A Three-Helix Minibinder on the Phage Head Morphogenesis Domain Protein of Parvibium lacunae

The target is the phage head morphogenesis domain-containing protein from Parvibium lacunae, and the sequence studied may be one domain of it. The binder is a 65-residue minibinder. All structures here are modelled, and every change in binding is a computer's estimate from those modelled interfaces, not a laboratory measurement.

Target sequence: MINGISQSKAICQPKSMGIGLLDSQSKSIPTFNLFETEPWLLDVAKKAINNFHIPWHCDDALIAETKKEAIRCLAAGVRSKSFLNELVPKVFKTKRDATHGIAKITSCGHEAINLYRLAEIGEKRFVWRYCELLCDFPEHSKLDGKEFSLNKGHKGEFPSSRYGCRCRGSIRMPT

Starting design: MFDILESILSAVRGNKELYQYMRLFIHEHLFDVMLFADPDDKDDIKVFKYYVDRVIRELKKVLKR

The two are predicted to dock like this:
């Protein structure tokens, strides 16, 4: 775990994602245990991940099992471990590459939750934030900082809606 | 790193709306990086530090306003 944070008290309410910027702690991240209080958010993530096109060269059964593992990891706030043996060496050369491959799937689910929550609090637009070290699509750098409709996105595309995109739809900061 | 984020949040704690928006912003940008960064992998840690620094810079811009 990357460490250094003093413990903070849990004051935040779980109605939104309960945000605990974690302690050393190193643990499941408490801010992401929202499915106990907002269980419909798991359905949002499941729907997004299950409809997600994954361009791996492997059979559909492995894709389906990987989507189940990605949903489990997202829901529990954990990294995949023994399941990586199902992807290495079939799909990825190393376990590190497999971990990052699954992260591109959970990113889809997480961003679907994120955009849903923006809509729940009444936002109509989001700011596209390019994730330059992680996103596979450098053309998304041109979208960074621009606002888009939560209904339309950019020409129908949303952050993390293509496999390999790790961009985020950011809340607009109040002035 | 996290000490700086906590400082920024503490500085705006009296502005309830701004405090909540900054907490949401931090979550939106750091969740996946925190989830998938292997603490023993130097490249993962460099990427994580990069995004923490970027979040800090963005929040500091808001504080200047």
């Amino acid at each position: 775990m990357i460490n250094g944070i003093s413990q903070s008290k849990a004051i935040c309410q779980p109605k939104s994602m309960g945000i605990g910027l974690l302690d050393s702690q190193s643990k499941s991240i408490p801010t992401f245990n929202l499915f106990e209080t907002e269980p419909w958010l798991l359905d949002v993530a499941k729907k997004a991940i299950n409809n997600f096109h994954i361009p791996w060269h492997c059979d559909d059964a492995l894709i389906a099992e990987t989507k189940k593992e990605a949903i489990r990891c997202l829901a529990a706030g954990v990294r995949s471990k023994s399941f990586l043996n199902e992807l290495v060496p079939k799909v990825f050369k190393t376990k590190r590459d497999a971990t990052h491959g699954i992260a591109k799937i959970t990113s889809c689910g997480h961003e679907a939750i994120n955009l849903y929550r923006l809509a729940e609090i009444g936002e109509k637009r989001f700011v596209w934030r390019y994730c330059e070290l992680l996103c596979d699509f450098p053309e998304h750098s041109k979208l960074d900082g621009k606002e888009f409709s939560l209904n339309k996105g950019h020409k129908g595309e949303f952050p993390s809606s293509r496999y390999g995109c790790r961009c985020r739809g950011s809340i607009r900061m109040p002035t | 790193m996290f000490d700086i984020l906590e400082s920024i949040l503490s500085a705006v704690r009296g502005n309830k709306e701004l405090y909540q928006y900054m907490r949401l912003f931090i979550h939106e940008h750091l969740f996946d990086v925190m989830l998938f960064a292997d603490p023993d992998d130097k490249d993962d840690i460099k990427v994580f530090k990069y995004y923490v620094d970027r979040v800090i810079r963005e929040l500091k811009k808001v504080l200047k306003r």

The starting design is a bundle of three helices. Helix 2 supplies most of the interface. Near its beginning, Y21, M22 and F25 of the binder lie against a target tail that includes I171, M173 and P174. Midway along, E28 reaches N114, S170 and I171. Further on, F31 and D32 meet target residues F32, S107, H110 and R168, while L35 and F36 rest on G77, V78, A103 and T106. Helix 3 adds a second strip: D44 faces R96 and H100, V47 covers L133 and L134, and Y50 and Y51 engage the stretch from C131 to L134. Helix 1 makes little contact. The surface is mixed, with greasy patches set among several arginines, so both shape and charge can matter. Each candidate below is compared with the incumbent, the best design so far.

1. The first candidate carries three mutations, E28T, L35F and L59F. Predicted affinity stays about level, and the starting design remains the incumbent. E28 hydrogen-bonds to S170 and to the backbone of I171; T28 gives up both residues but gains a hydrogen bond to N114, and its own backbone still bonds to R168. F35 keeps G77, loses V78 and adds I29 and H110. Position 59 loses a marginal touch on M173, and L18 loses P174 as the pose shifts. Threonine is polar but shorter than glutamate, which may explain the narrower reach; the separate effects cannot be told apart.

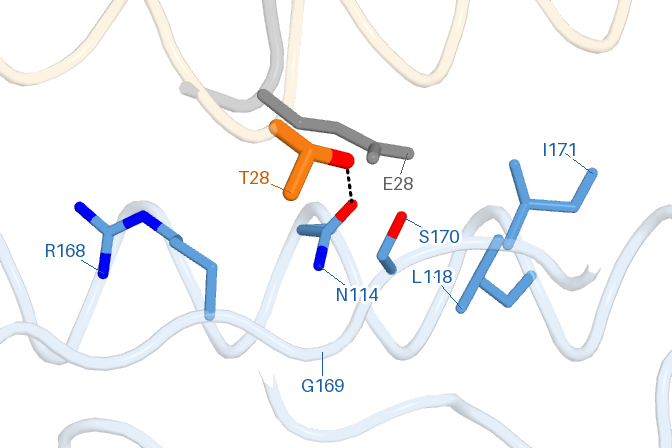
Close-up of E28T, with the old side chain in gray, the new one in orange and target residues N114, L118, R168, G169, S170 and I171 in blue. Each close-up shows one of several predicted models, with close polar atoms joined by dashes; the text counts only contacts that most of the models share.

2. The next candidate combines L18F, H27F and F48H. It is a poorer predicted binder, so the incumbent stays. L18 rests on P174, whereas F18 has no steady contact. H27 lies against the target's F32, and F27 moves to L34. H48 gains a contact with L22 where F48 had none. The pose shifts, bringing the binder's F2 to P30 and L24 to R117, while D32 loses its contact with R168. R23 also moves close to R117, and two positive charges side by side may be part of the cost, though no single mutation can be blamed.

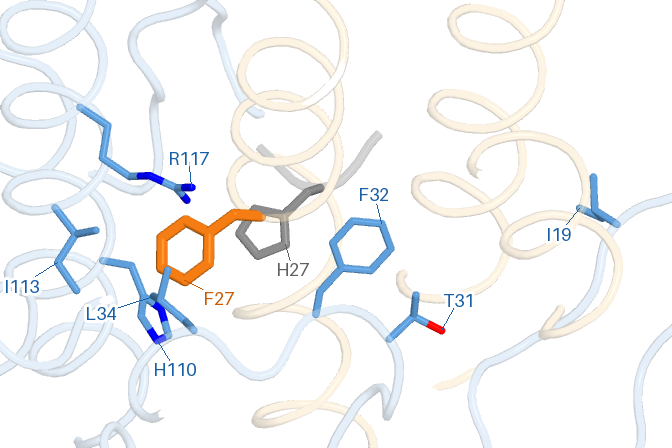
Close-up of H27F, with target residues I19, T31, F32, L34, H110, I113 and R117.

3. This candidate has one mutation, E28Q. Its predicted effect is strongly positive, and it becomes the incumbent. Q28 keeps E28's contacts with N114, S170 and I171, as well as the backbone hydrogen bond to R168. Its side chain exchanges the bond to S170 for one to N114, and it bonds to the backbone of both G169 and I171. Elsewhere, H27 gains a hydrogen bond to R117 and F36 reaches I102. Glutamine matches glutamate in size but carries no charge, which probably suits this mostly neutral, polar pocket.

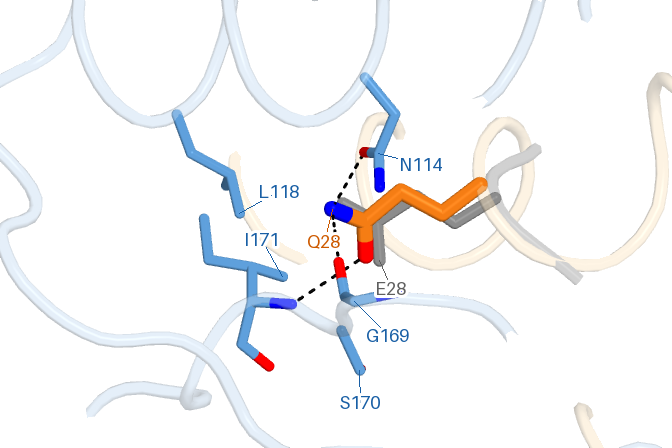
Close-up of E28Q, with target residues N114, L118, G169, S170 and I171.

4. Three mutations arrive together here: E6D, R23I and F25V. Predicted affinity falls sharply, and the E28Q design remains the incumbent. F25 lies on I171 and M173; V25 holds nothing steadily. E6 and R23 lose only marginal touches, on K27 and on the target's L21, L22 and D23. The pose shifts, Q28 loses I171 altogether, and Y21 loses its hydrogen bond to E123, while F36 gains H100 and L134. Valine is much smaller than phenylalanine and may leave the greasy tail uncovered, but the three mutations are not separated.

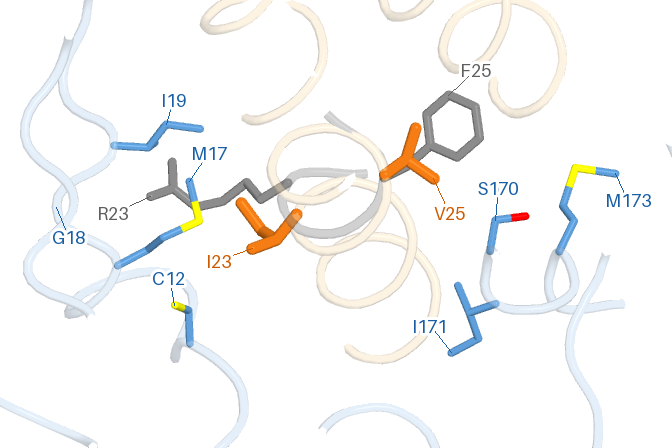
Close-up of R23I and F25V, with target residues C12, M17, G18, I19, S170, I171 and M173.

5. The single mutation L35I leaves predicted affinity about where it was, so the incumbent stands. L35 touches L74, G77 and V78, and I35 keeps only G77. The lost contacts alone would suggest a penalty, and they do not explain its absence. Leucine and isoleucine are alike in size and greasiness, which may be why the exchange is tolerated.

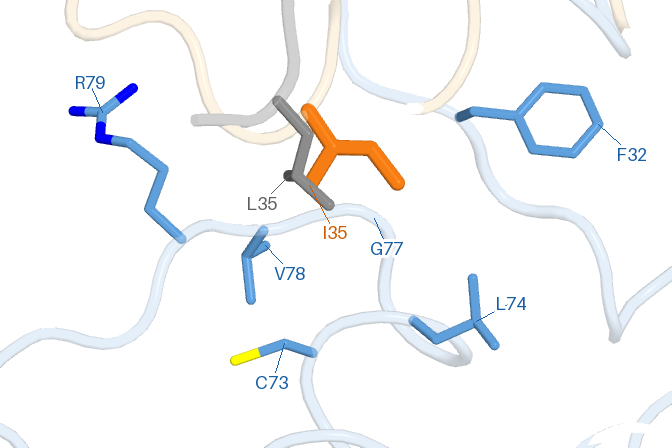
Close-up of L35I, with target residues F32, C73, L74, G77, V78 and R79.

6. D32G, Y50H and R54K make up this candidate, which is predicted to impair binding; the incumbent is kept. D32 contacts H110 and forms salt bridges with R166 and R168, but G32 only grazes these residues. H50 retains the hydrogen bond to E132 and the contact with L133. K54 retains the salt bridge to E132 but not R54's hydrogen bond to the backbone of Y130. H29 also loses its bond to S170, while F25 gains a contact there. Glycine has no side chain with which to answer two arginines, a likely but unproven source of the loss in this mixed set.

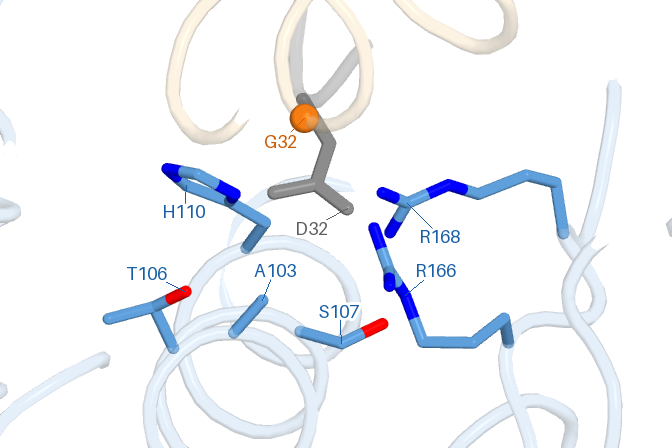
Close-up of D32G, with target residues A103, T106, S107, H110, R166 and R168.

7. Here D32S stands alone. The candidate is a poorer predicted binder, and the incumbent does not change. S32 still touches H110 and hydrogen-bonds to R168, but both salt bridges, to R166 and R168, are gone. H27 also loses its hydrogen bond to R117. Because this is the only mutation, the decline belongs to position 32. Serine is polar but uncharged, so the likely lack is a negative charge facing the target's arginines.

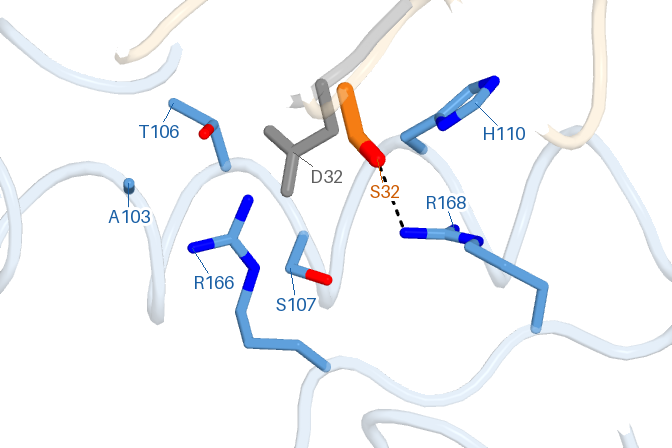
Close-up of D32S, with target residues A103, T106, S107, H110, R166 and R168.

8. With L5E, F31L and M34R together, predicted affinity falls, and the incumbent remains. Position 5 has no steady contact before or after. F31 covers F32, L74 and H110 of the target; L31 turns to I29 and T31 instead. R34 keeps M34's contact with F32 and adds a hydrogen bond to the backbone of G77. The pose shifts: F25 loses I171 and M173, Y21 trades its bond with E123 for one with R129 and touches R172, and Q28 touches R168. Leucine lacks the aromatic ring that phenylalanine offers to F32 and H110, which may contribute, but the mutations remain entangled.

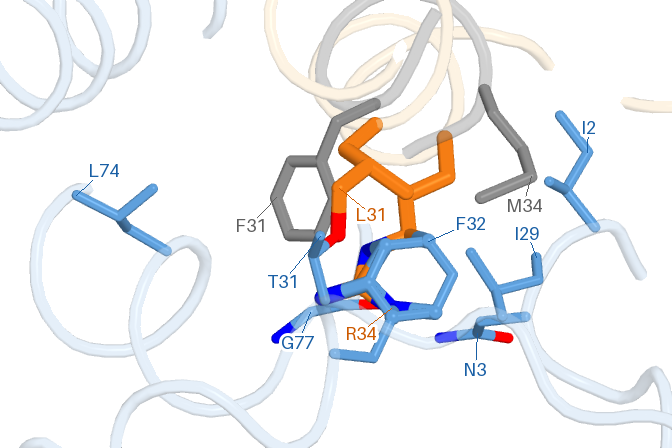
Close-up of F31L and M34R, with target residues I2, N3, I29, T31, F32, L74 and G77.

9. The lone mutation V47A is predicted to impair binding, so the incumbent is retained. V47 spans L133 and L134, while A47 reaches only L133. Y51 gains a hydrogen bond to the backbone of C131, but D32 loses its contact with H110 and R54 its salt bridge with E132. Alanine is nonpolar like valine but smaller, so less greasy surface is probably buried here.

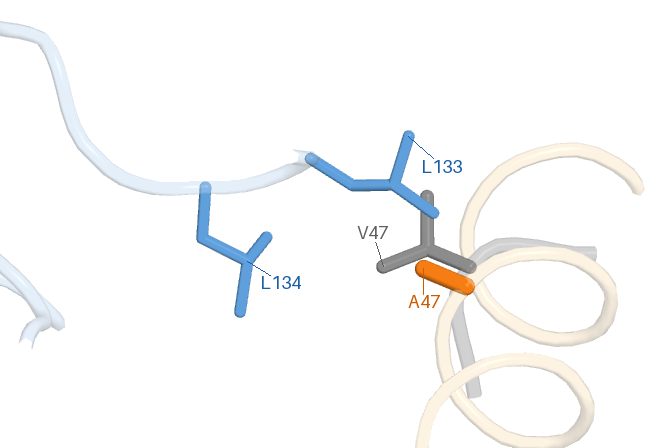
Close-up of V47A, with target residues L133 and L134.

10. H27E, D43E and R65Q come together in this candidate. It is a better predicted binder and becomes the incumbent, carrying all three mutations along with E28Q. H27 touches L34 and hydrogen-bonds to R117; E27 forms a salt bridge with R117. E43 grazes R96 just as D43 does, and Q65 makes a firmer contact with T175 than R65. There are losses too: Q28's backbone bond to R168, and D32's contact with H110 and salt bridge to R168. Glutamate's charge opposite R117 is a plausible source of the gain, but the three mutations share the credit.

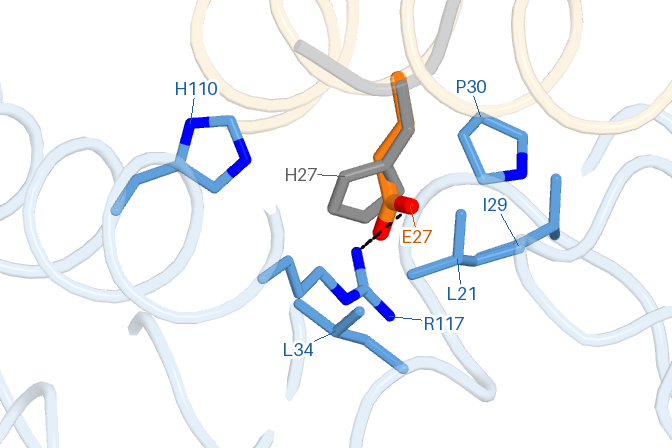
Close-up of H27E, with target residues L21, I29, P30, L34, H110 and R117.

11. Y50H now appears alone, and predicted affinity barely moves; the incumbent stays. The tyrosine hydrogen-bonds to E132 and rests on E132 and L133, and the histidine does the same. Both side chains are aromatic and can hydrogen-bond, which probably makes them interchangeable here.

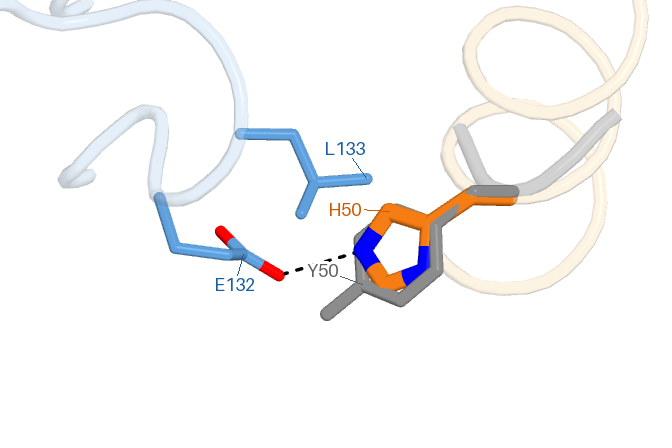
Close-up of Y50H, with target residues E132 and L133.

12. This candidate joins F2A, E6P and E27V. The predicted effect is strongly negative, and the incumbent is unchanged. A2 loses a faint touch on the target's M17, and position 6 has no steady contact in either version. E27 forms a salt bridge with R117, while V27 merely brushes L34 and H110. The pose shifts, M22 and F25 lose M173, and Q28 loses its bond to the backbone of I171 but gains one to N114. D32 regains a salt bridge with R168. Uncharged valine cannot pair with R117, a likely part of the fall, though the other two mutations may also weigh in.

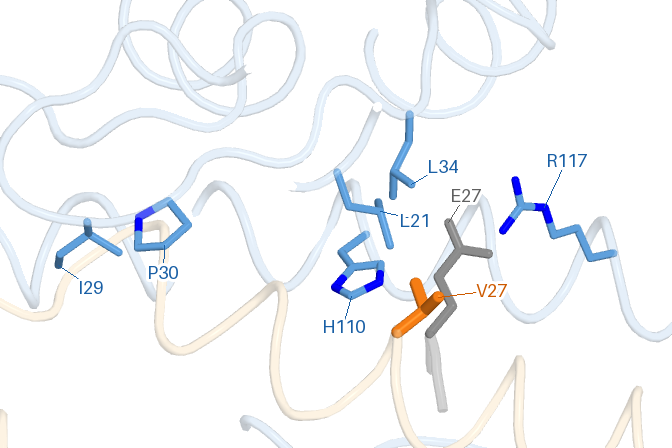
Close-up of E27V, with target residues L21, I29, P30, L34, H110 and R117.

13. With Y21R as its only mutation, this candidate is predicted to improve binding and becomes the incumbent. Y21 hydrogen-bonds to E123 and lies on I171, M173 and P174. R21 replaces that bond with a salt bridge to E123, stays on I171 and M173, and adds a hydrogen bond to the backbone of R172. It leaves P174, which V62 now contacts. The likely advantage is arginine's positive charge facing the acidic E123.

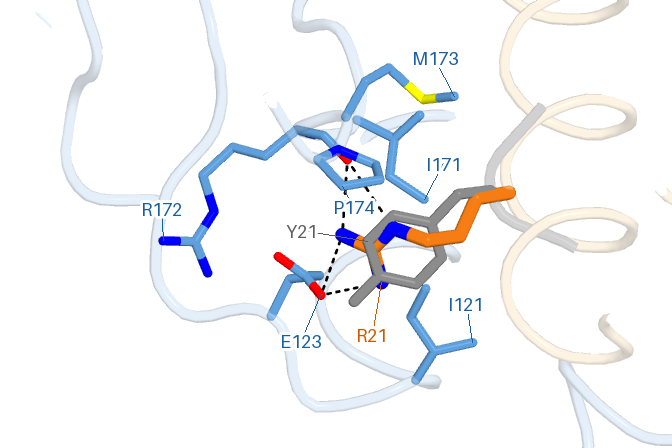
Close-up of Y21R, with target residues I121, E123, I171, R172, M173 and P174.

14. M34I, a single mutation, yields no clear change in predicted affinity, and the incumbent holds. M34 rests on the target's F32; I34 does so too and adds I29. The pose shifts, L24 gains a contact with R117, and D38 loses its salt bridge with R79. Both side chains are greasy, which probably satisfies this patch in either case.

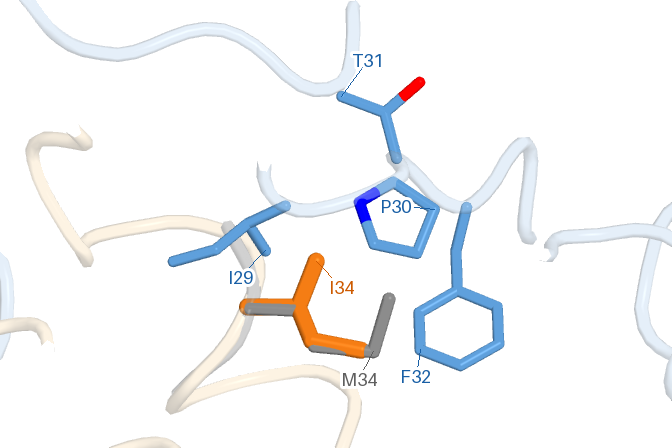
Close-up of M34I, with the old binder laid onto the new pose and target residues I29, P30, T31 and F32.

15. D32N, A37Y and D44F are combined here. Predicted affinity falls, and the incumbent is kept. D32 touches S107 and has a salt bridge with R166. N32 forms hydrogen bonds to S107 and R166, including bonds with the backbone of R166, and touches R168, but has no salt bridge. Y37 contacts I29 and loses A37's backbone bond to R79. F44 loses both the salt bridge to R96 and the hydrogen bond to H100. D41 also loses its contact with R96, and L35 its contact with V78, while F25 gains S170. Two acids give way to uncharged residues opposite arginines, a plausible reason, though the shares are unknown.

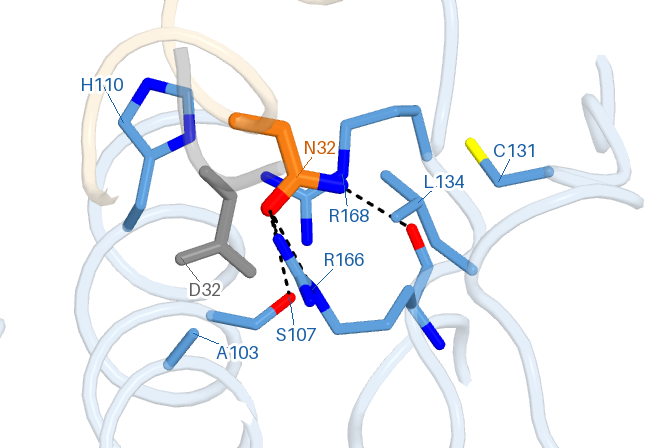
Close-up of D32N, with target residues A103, S107, H110, C131, L134, R166 and R168.

16. The single mutation R23D has almost no predicted effect, and the incumbent stays in place. R23 hydrogen-bonds to the backbone of S28 and lies on P30, whereas D23 only brushes Q13 and K15. D38 loses its salt bridge with R79 as well. The contacts do not account for the level result; perhaps this polar edge contributes little.

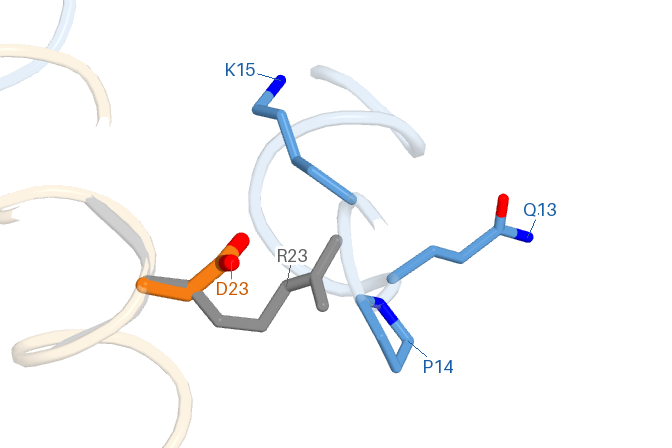
Close-up of R23D, with the old binder laid onto the new pose and target residues Q13, P14 and K15.

17. K16R, again alone, leaves predicted affinity essentially unchanged, and the incumbent carries on. Neither side chain has a steady contact with the target. Helix 1 picks up some contacts, F2 with S24 and both L5 and E6 with L22, without a visible benefit. Lysine and arginine share a positive charge, so a small effect away from the interface is unsurprising.

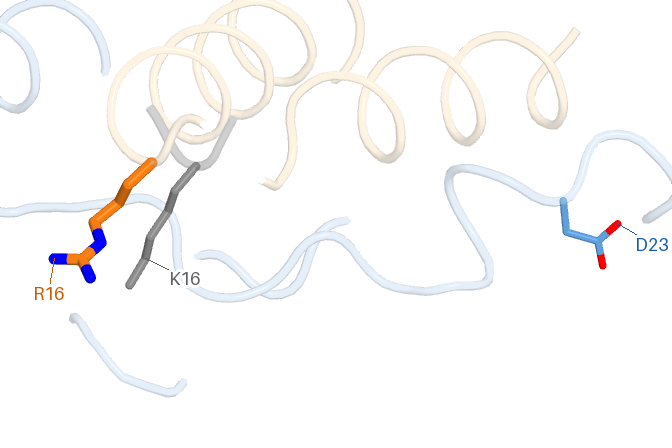
Close-up of K16R, with target residue D23.

18. Y19H is the sole mutation in this candidate, which is predicted to bind about as well as the incumbent and does not replace it. Position 19 has no steady contact with the target as tyrosine or as histidine. V62 loses P174, a small change with no evident consequence. The likely reason for the level result is simply that this side chain lies outside the interface.

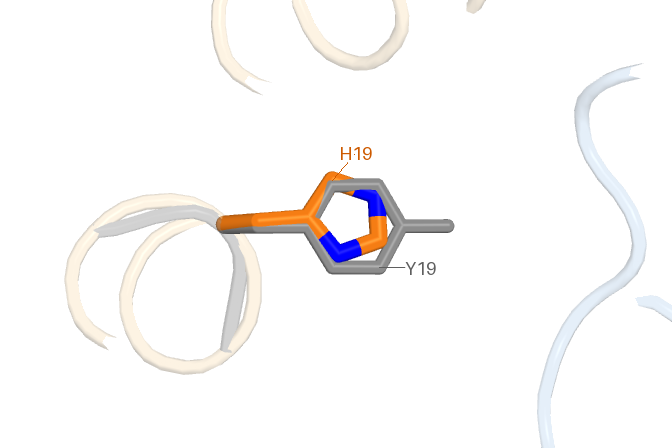
Close-up of Y19H, with the old binder laid onto the new pose and no target residue close enough to be drawn.

The best design overall is therefore the one from candidate 13. It differs from the start by Y21R, H27E, E28Q, D43E and R65Q, and its predicted affinity is far higher than the starting design's.

Final design: MFDILESILSAVRGNKELYQRMRLFIEQHLFDVMLFADPDDKEDIKVFKYYVDRVIRELKKVLKQ

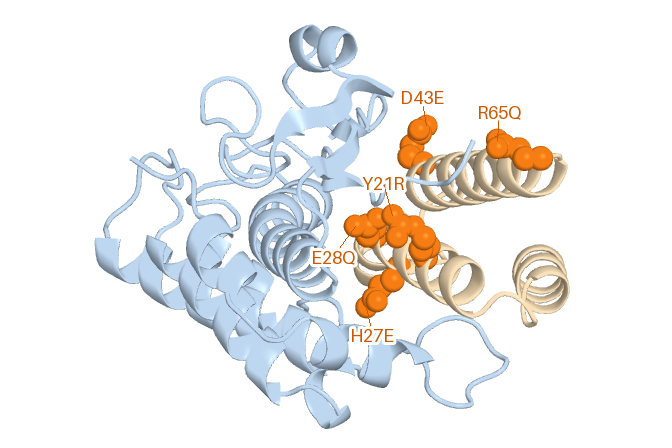
The whole final complex, with the target in pale blue, the binder in pale orange and the side chains that differ from the start as orange spheres.

What this target wants from a binder, as far as the predictions go, is a central helix whose charges answer the target's own, set among greasy side chains of adequate size. At position 28 they favor glutamine, neutral and long enough to reach N114 and the backbone of G169 and I171; threonine, seen only in a group, brings no gain. At 32 they favor aspartate near R166 and R168. Glycine, serine and asparagine all accompany poorer predictions, and serine does so alone.

At 21, arginine is favored over tyrosine, facing E123. At 27, glutamate opposite R117 looks favorable, while phenylalanine and valine appear only in weaker groups, so the evidence is suggestive. The same caution applies to an acid at 44 facing R96 and H100.

Among the greasy positions, 47 favors valine over the smaller alanine against L133 and L134. Large aromatics at 25 and 31 look worth keeping over I171 and M173, and over F32, L74 and H110, though their replacements were never isolated. Positions 34 and 35 accept a change between similar greasy side chains, and 50 accepts histidine for tyrosine. Positions 16, 19 and 23 tolerate the single changes seen here, so they offer little leverage.

The predictions advise against removing the acid at 32 or trimming the valine at 47. More tentatively, they also advise against placing uncharged side chains opposite R96 and R117, or shrinking the aromatics on helix 2. A count of contacts is not a reliable guide by itself: some candidates lose several and hold level.